Scientist: The target is a C-GCAxxG-C-C family protein from Eubacteriales, and the binder is a nanobody, numbered sequentially along the chain shown.
Target: MSVHGDEAHRLFYSGYNCAQSVACAFAGDLGLPVETVAQMISGFGAGVGRLREVCGCISGMTFVYGFLRGYGTPDDPQAKTATYAAIQTLADTFRQRSGSIVCKELLGLDTVEITPQSEARTPEYYEKRPCPELVRYAADILEEYLREVPSCNSKAL
Starting nanobody, the first reference: QVQLQESGGGLVQPGGSLRLSCAASGRILSNSRASWFRQAPGKEREFVAVAALFSDIAFYADSVQGRFTVSRDDAKNTVYLQMNSLKPEDTAVYYCAIRDFPRNFKSKKYWGQGTQVTVSA

This is the structural model for those sequences.
């Protein structure tokens, strides 16, 4: 368990979606206000806007990684490859334990009804969902990766 | 396998207090939630409270909010429900439950045997 993992867990119980929880746990590392980070990533929750596709945990890790170590120019194929390799490593680490990177699969949904209406954050919602533990795990993965894998250009973590 | 044993139930007058305990055999993992449910005679089992273990985060049913407090003692592997300002409608068998998310995050839920709480004059 890590400081970022504990913060992501707390943020999810505070009402943030899974993508926001992971990304906002790193807001201090990004040098950005929590509200700004939350707004920027808000649409990635619930498997990208409740489409139940890519898990917000993956989106959150990707967002933070990209800010700290990503590439900002179109003509840098080495940086592009390195970024994608890092994301594949993070996603694979998450998948190896969780079994999936897809929201529908992680929630055990047999079918997906596409609707923008979110579920109420009732105590029953929190009792049943794996998401508090998944966001904790994703933040732990990313923190360990940033600590253990050096970057040529990283100065933050 | 987790085994759960509730204790602390009994007869109490309206306005009184009780503290329920739920002792778990084995280790309670950080990926777990402890919850309390209750079942009054002739009614469905209903949610009372949930706490994320190894944190101070807890949520309550509207009917008990402000009167009940869930807590834990990780060293004793025990979860508590402090029940204050008890009312006759709180009369029920109270059940402890642990929802565990093992390595693959697929949940397992374990139930205790229950302890009777009776609130009457």
Every verdict on binding here, like every structure, is computed by a model and not measured at the bench. The first mutant pairs S to E at position 30, in CDR1, with R to S at position 99, in CDR3. How does it fare?

Colleague: It is predicted to be strongly deleterious, so the starting design remains the reference. There, S30 only grazes the target's M1 and E133, while R99 does far more: its side chain forms a salt bridge with the target's E127, hydrogen-bonds to that residue's backbone and lies against K128. The mutant has no reliable modelled placement, so its new contacts can't be read. A likely factor is charge, since serine cannot replace arginine's salt bridge to an acid, but the two changes are not separated.

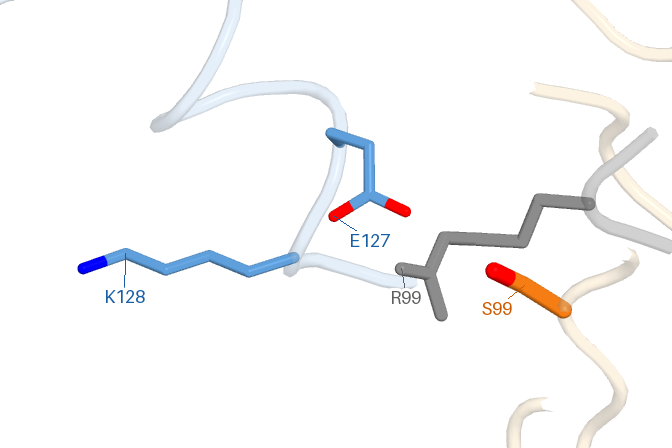
Close-up of R99S, with the old side chain in gray, the new one in orange, and the target's E127 and K128 in blue. Throughout, dashed lines are the polar contacts of just the one model drawn; a bond that most other predictions lack is treated as absent in the text.

Scientist: The next mutant stays within CDR1: S to P at position 30 and R to K at position 33. What happens?

Colleague: Predicted affinity decreases, plainly but not drastically, and the reference is unchanged. K33 keeps every contact modelled for R33: a salt bridge with the target's E133, hydrogen bonds to the backbones of Y126 and R129, and packing against E127. P30 brushes M1 and R136 where S30 brushed M1 and E133. Lysine preserves the positive charge, which may be why the contacts survive. They don't explain the loss.

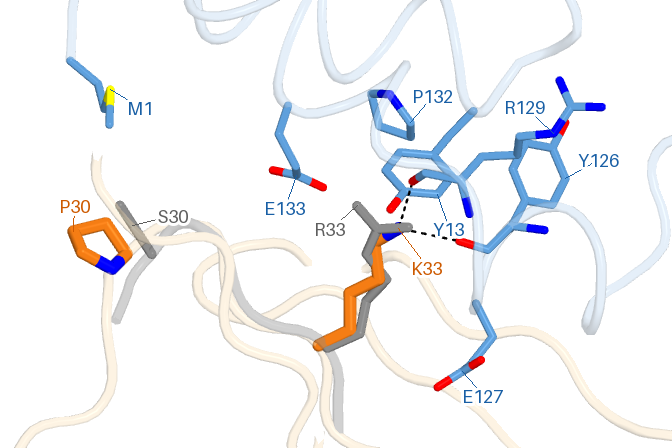
Close-up of S30P and R33K, with the target's M1, Y13, Y126, E127, R129, P132 and E133.

Scientist: Now I to W at position 57, in CDR2, together with R to D at position 99. Is that tolerated?

Colleague: No, the calculation strongly disfavors it, and the starting design is kept. I57 rests on the target's Y13, and R99 holds E127 as before. Neither replacement can be placed with any certainty. The plainest suspect is D99, because an acid would face the target's acidic E127 where a base had paired with it. What W57 contributes is hidden by its partner.

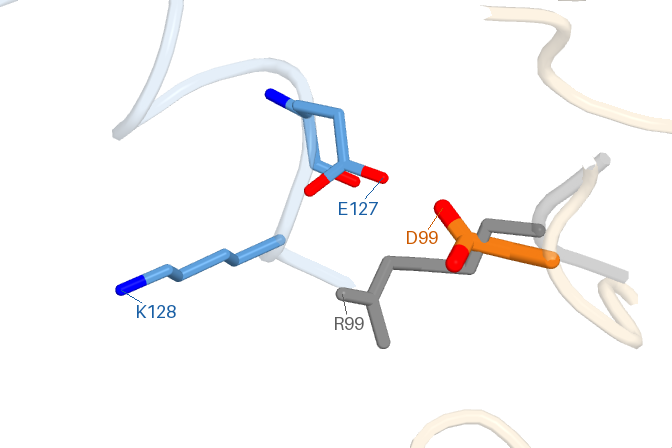
Close-up of R99D laid onto the earlier design's pose, with the target's E127 and K128.

Scientist: What about two CDR2 changes, V to F at position 50 and I to G at position 57?

Colleague: The modelled interface deteriorates badly, and the reference stands. F50 actually touches more of the target than V50 did, reaching Y13 and Y126 as well as E127. G57, however, loses I57's contact with Y13, and the binder's R33 no longer lies against E127. Glycine has no side chain to offer an aromatic neighbor, which may be part of the cost. The extra contacts of F50 evidently don't make up for whatever is lost.

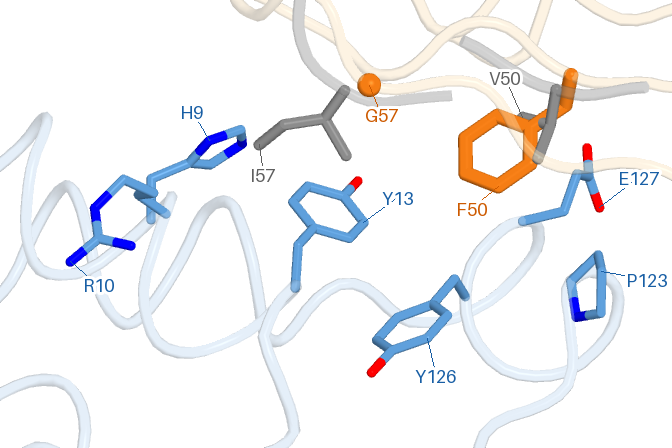
Close-up of V50F and I57G, with the target's H9, R10, Y13, P123, Y126 and E127.

Scientist: The following mutant has four changes: V to T at position 50 and S to A at position 55, both in CDR2, then R to T at position 99 and F to W at position 101, both in CDR3.

Colleague: Predicted affinity falls by a large margin, and the reference does not move. In it, V50 sits against the target's E127, S55 skims H9, R99 pairs with E127, and F101 packs against R129, P130 and E133. The mutant's own pose is too uncertain to compare. T99 is uncharged and so cannot form the salt bridge, a loss in common with the other R99 replacements so far. With four changes at once, though, the blame can't be assigned.

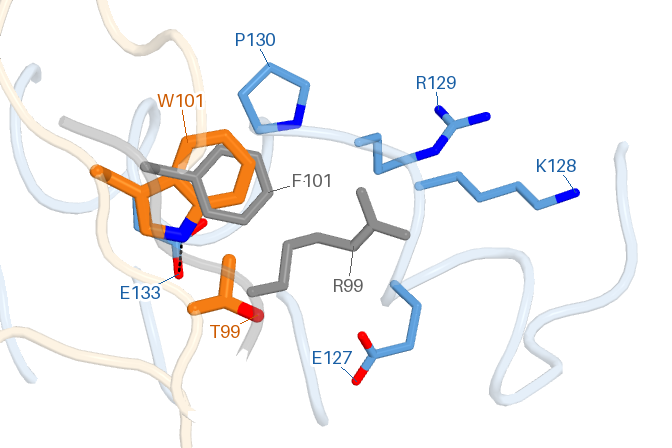
Close-up of R99T and F101W, with the target's E127, K128, R129, P130 and E133.

Scientist: Another set of four: S to Y at position 30 in CDR1, and in CDR2 F to G at position 54, S to T at position 55 and I to W at position 57. Where does that land?

Colleague: This one is predicted to be beneficial, by a clear step, and it becomes the new reference. W57 touches both Y13 and Y126 of the target, where I57 reached only Y13. T55 skims H9 just as S55 did, while Y30 and G54 have no steady contact. Elsewhere, the binder's N31 gains a hydrogen bond to R136 and R33 gains one to Y13, although F47 and F59 give up some packing. A broad aromatic side chain plausibly suits a patch with two tyrosines, but the four changes arrive together and none can claim the gain.

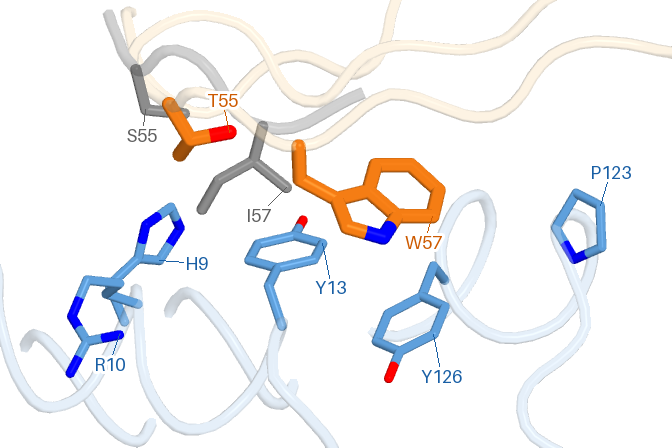
Close-up of S55T and I57W, with the target's H9, R10, Y13, P123 and Y126.

Scientist: Against that reference, take R to G at position 33 and S to R at position 35, both in CDR1.

Colleague: It is predicted to be deleterious, and severely so; the four-change design stays as the reference. R33 now does a great deal there: a salt bridge with the target's E133, hydrogen bonds to Y13 and to the backbones of Y126 and R129, and packing on E127. S35 merely grazes E127. The mutant's placement is unreliable, but glycine has no side chain with which to do any of R33's work. Whether R35 adds harm of its own is unknown.

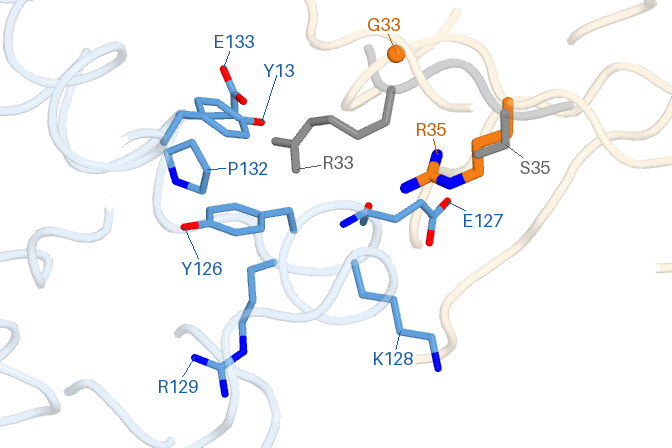
Close-up of R33G and S35R laid onto the earlier design's pose, with the target's Y13, Y126, E127, K128, R129, P132 and E133.

Scientist: Next come F to L at position 59, in CDR2, and R to F at position 103, in CDR3.

Colleague: The modelled interface is much worse, and the reference holds. L59 keeps F59's contact with the target's P123 and adds Y126. The bigger difference is at 103. R103 makes a hydrogen bond from its own backbone to the target's R97 and packs there, despite the two like charges; F103 leaves R97 for R129 and P130. The whole pose shifts, and R33 loses its hydrogen bond to Y13 and its packing on E127. Phenylalanine's preference for greasier surroundings may help pull the loop away, though L59 is not cleared.

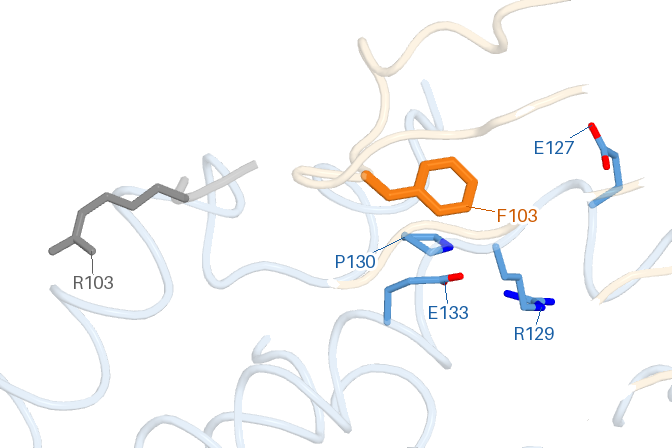
Close-up of R103F, with the old binder laid onto the new pose and the target's E127, R129, P130 and E133.

Scientist: Position 33 again, R to K, this time with K to E at position 109, at the far end of CDR3.

Colleague: The calculation disfavors this pair heavily, so nothing is carried forward. K33 keeps the hydrogen bond to the target's Y13, the one to R129's backbone and the packing on E127, but it loses the salt bridge with E133 and the bond to Y126's backbone. At 109, a salt bridge with E127 gives way to two acids close together. Both changes remove a favorable charge pairing, so either could be responsible.

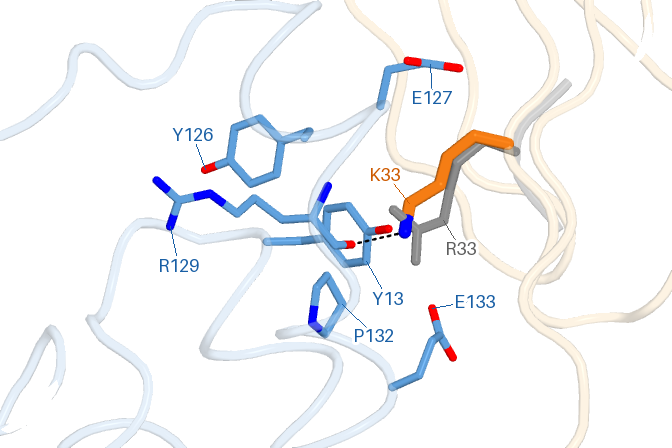
Close-up of R33K, with the target's Y13, Y126, E127, R129, P132 and E133.

Scientist: What if CDR2 changes at two places, W back to I at position 57 and F to H at position 59?

Colleague: Predicted affinity drops sharply, and the reference keeps W57 and F59. In it, W57 covers the target's Y13 and Y126, and F59 lies on P123. The model does not settle on a pose for the mutant. Both replacements give up aromatic or greasy surface, which probably matters against this tyrosine and proline patch. I57 was present in the starting design, so it is not unworkable by itself.

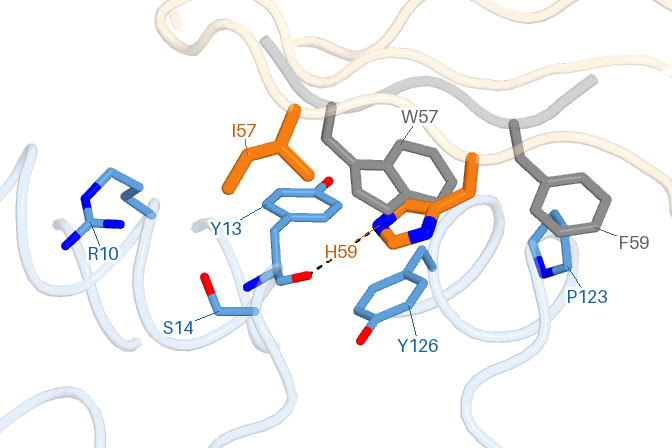
Close-up of W57I and F59H, with the target's R10, Y13, S14, P123 and Y126.

Scientist: And R to N at position 33 with W to A at position 57?

Colleague: Strongly deleterious, by prediction, and the reference is retained. The pair strikes two well-used sites: R33, with its salt bridge to the target's E133 and its several hydrogen bonds, and W57, on Y13 and Y126. No trustworthy pose shows what N33 and A57 do instead. Asparagine is polar but uncharged, so it cannot restore the salt bridge, and alanine offers much less surface than tryptophan. The two losses cannot be weighed separately.

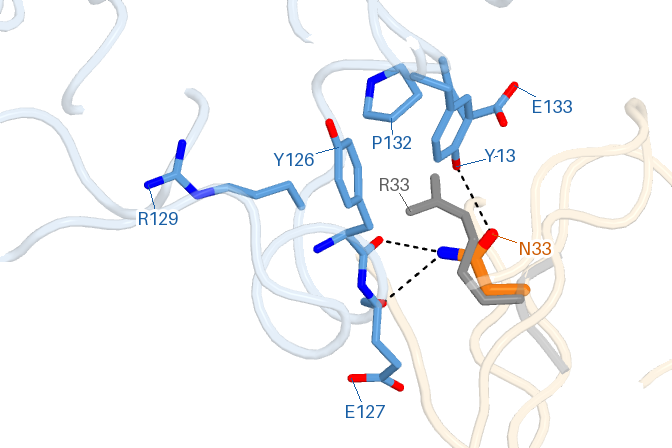
Close-up of R33N, with the target's Y13, Y126, E127, R129, P132 and E133.

Scientist: Two CDR1 changes now: N to K at position 31 and R to V at position 33.

Colleague: The modelled interface deteriorates greatly, and the reference remains. V33 only skims the target's Y13, and all of R33's polar contacts vanish, as expected when a charged side chain becomes a greasy one. K31 finds no steady contact, whereas N31 packed against E133 and hydrogen-bonded to R136. The damage spreads too: V50 comes off E127 and R99 comes off K128.

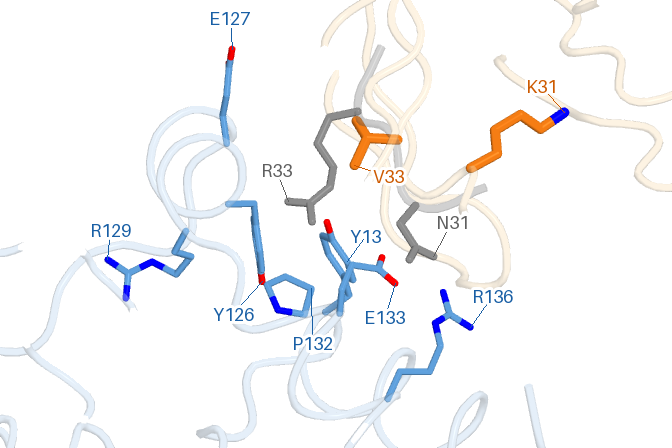
Close-up of N31K and R33V, with the target's Y13, Y126, E127, R129, P132, E133 and R136.

Scientist: How about N to S at position 31 with F to Y at position 105, in CDR3?

Colleague: It is predicted to be far worse than the reference, which stays put. Yet the contacts look nearly the same. Y105 touches the same target residues as F105, namely R97, S98, E133, L134 and Y137. S31 still packs against E133 but loses the hydrogen bond to R136. That one loss seems small beside so large a drop, and the contacts don't settle the matter.

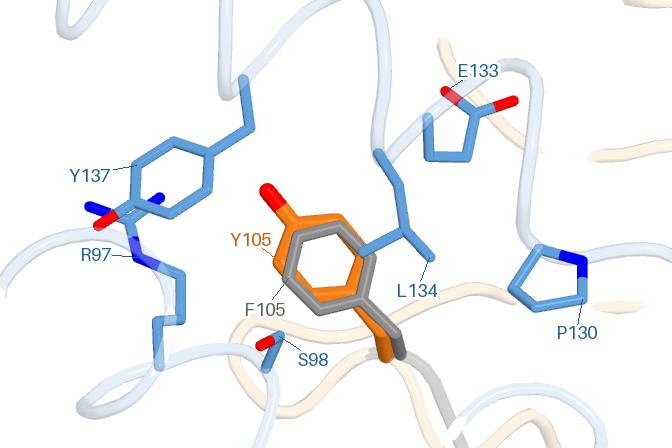
Close-up of F105Y, with the target's R97, S98, P130, E133, L134 and Y137.

Scientist: Then N to G at position 31, with K to E at position 109.

Colleague: This pair is favored by the calculation, a clear improvement, and it becomes the new reference. That is surprising from the edited sites alone: G31 just grazes the target's Y13 and E133, without N31's bond to R136, and E109 sits near the like-charged E127. The gains are next door, where Y30 now packs on M1 and R136 and F101 reaches K128. Perhaps the small glycine gives Y30 room. The result also sheds light on two earlier mutants. Neither the K109 salt bridge nor the N31 hydrogen bond appears essential, so suspicion shifts toward K33 and Y105.

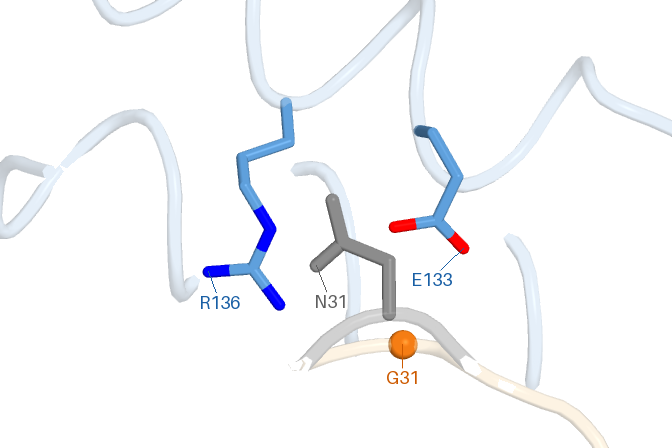
Close-up of N31G, with the target's E133 and R136.

Scientist: On that background, four changes: Y to L at position 30 and R to M at position 33 in CDR1, F to N at position 101 and R to Q at position 103 in CDR3.

Colleague: Predicted affinity collapses, and the reference is unchanged. The mutant has no dependable pose. What it puts at risk is clear: Y30's contacts with the target's M1, H9 and R136, R33's salt bridge with E133, F101's packing across K128, R129, P130 and E133, and R103's place beside R97. M33 has no charge to offer E133, and N101 is polar where an aromatic ring had packed. The share of each is unknown.

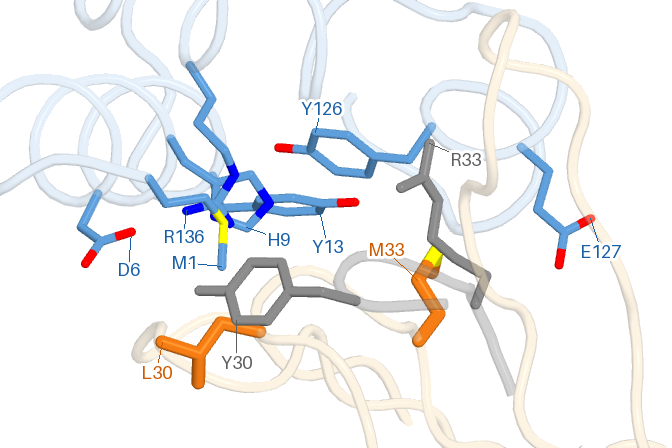
Close-up of Y30L and R33M, with the target's M1, D6, H9, Y13, Y126, E127 and R136.

Scientist: Consider Y to D at position 30, with D to Q at position 100, in CDR3.

Colleague: Predicted to be beneficial, again by a clear step, and this mutant takes over as the reference. On contacts alone it looks like a retreat. Y30 packed on the target's M1, H9 and R136 and hydrogen-bonded to R136, whereas D30 only brushes M1, E133 and R136. Position 100 has no steady contact before or after, and F101 lets go of K128. An acid near the basic R136 could be helpful, but the contacts don't really account for the gain.

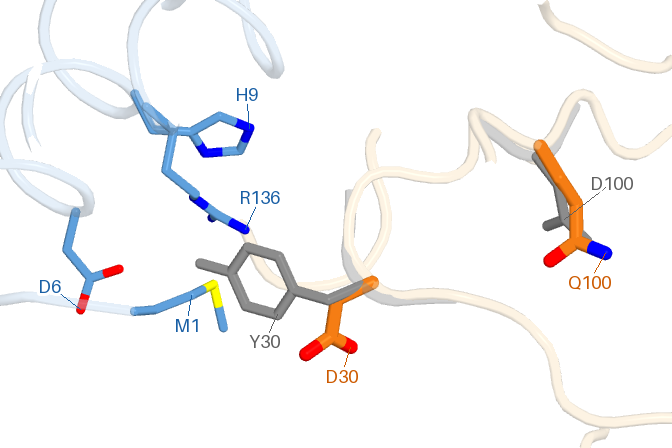
Close-up of Y30D and D100Q, with the target's M1, D6, H9 and R136.

Scientist: So which design is best overall, and what does it contain?

Colleague: That last mutant is. It is predicted to be far better than the starting design, from which it differs by S30D, N31G, F54G, S55T, I57W, D100Q and K109E.
Best design: QVQLQESGGGLVQPGGSLRLSCAASGRILDGSRASWFRQAPGKEREFVAVAALGTDWAFYADSVQGRFTVSRDDAKNTVYLQMNSLKPEDTAVYYCAIRQFPRNFKSKEYWGQGTQVTVSA

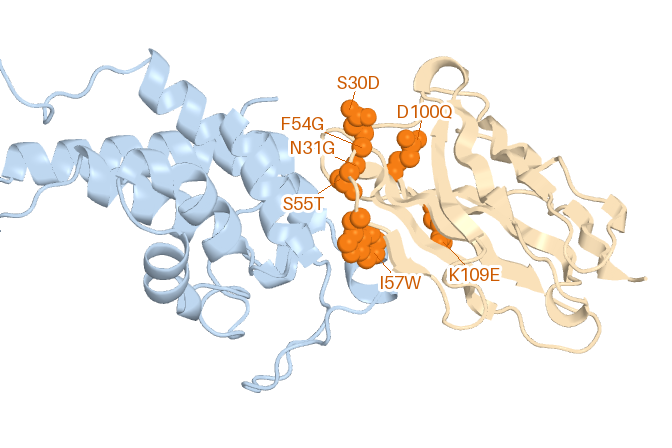
The whole final complex, with the target in pale blue, the binder in pale orange, and the side chains that differ from the start as orange spheres.

Scientist: What does this target want from a binder, then?

Colleague: The predictions favor two arginines above all. R33 answers the target's E133, and R99 answers E127; both also bond to the target's backbone. Every replacement tried at either site sits in a losing mutant, even lysine at 33, though always alongside other changes.

Around them, the predictions favor aromatic and greasy side chains. W57 suits Y13 and Y126, F59 lies on P123, and F101 and F105 pack along the stretch from R129 to Y137, with F105 also reaching R97 and S98. V50 fits beside P123 and E127, and no replacement there is favored. R103 is best kept, since its backbone bonds to R97, but its evidence also comes from combined changes.

The edge is more forgiving. Glycine at 31, aspartate at 30, glutamine at 100 and glutamate at 109 all appear in the best design, even though their contacts are slight, absent or, at 109, seemingly unfavorable.

What to avoid, by these predictions, is an acid or a small uncharged residue at 99, the loss of arginine at 33, and a smaller side chain at 57 once tryptophan is there. A count of contacts is also a poor guide by itself: F50 gains some in a losing mutant, and D30 gives some up in a winning one.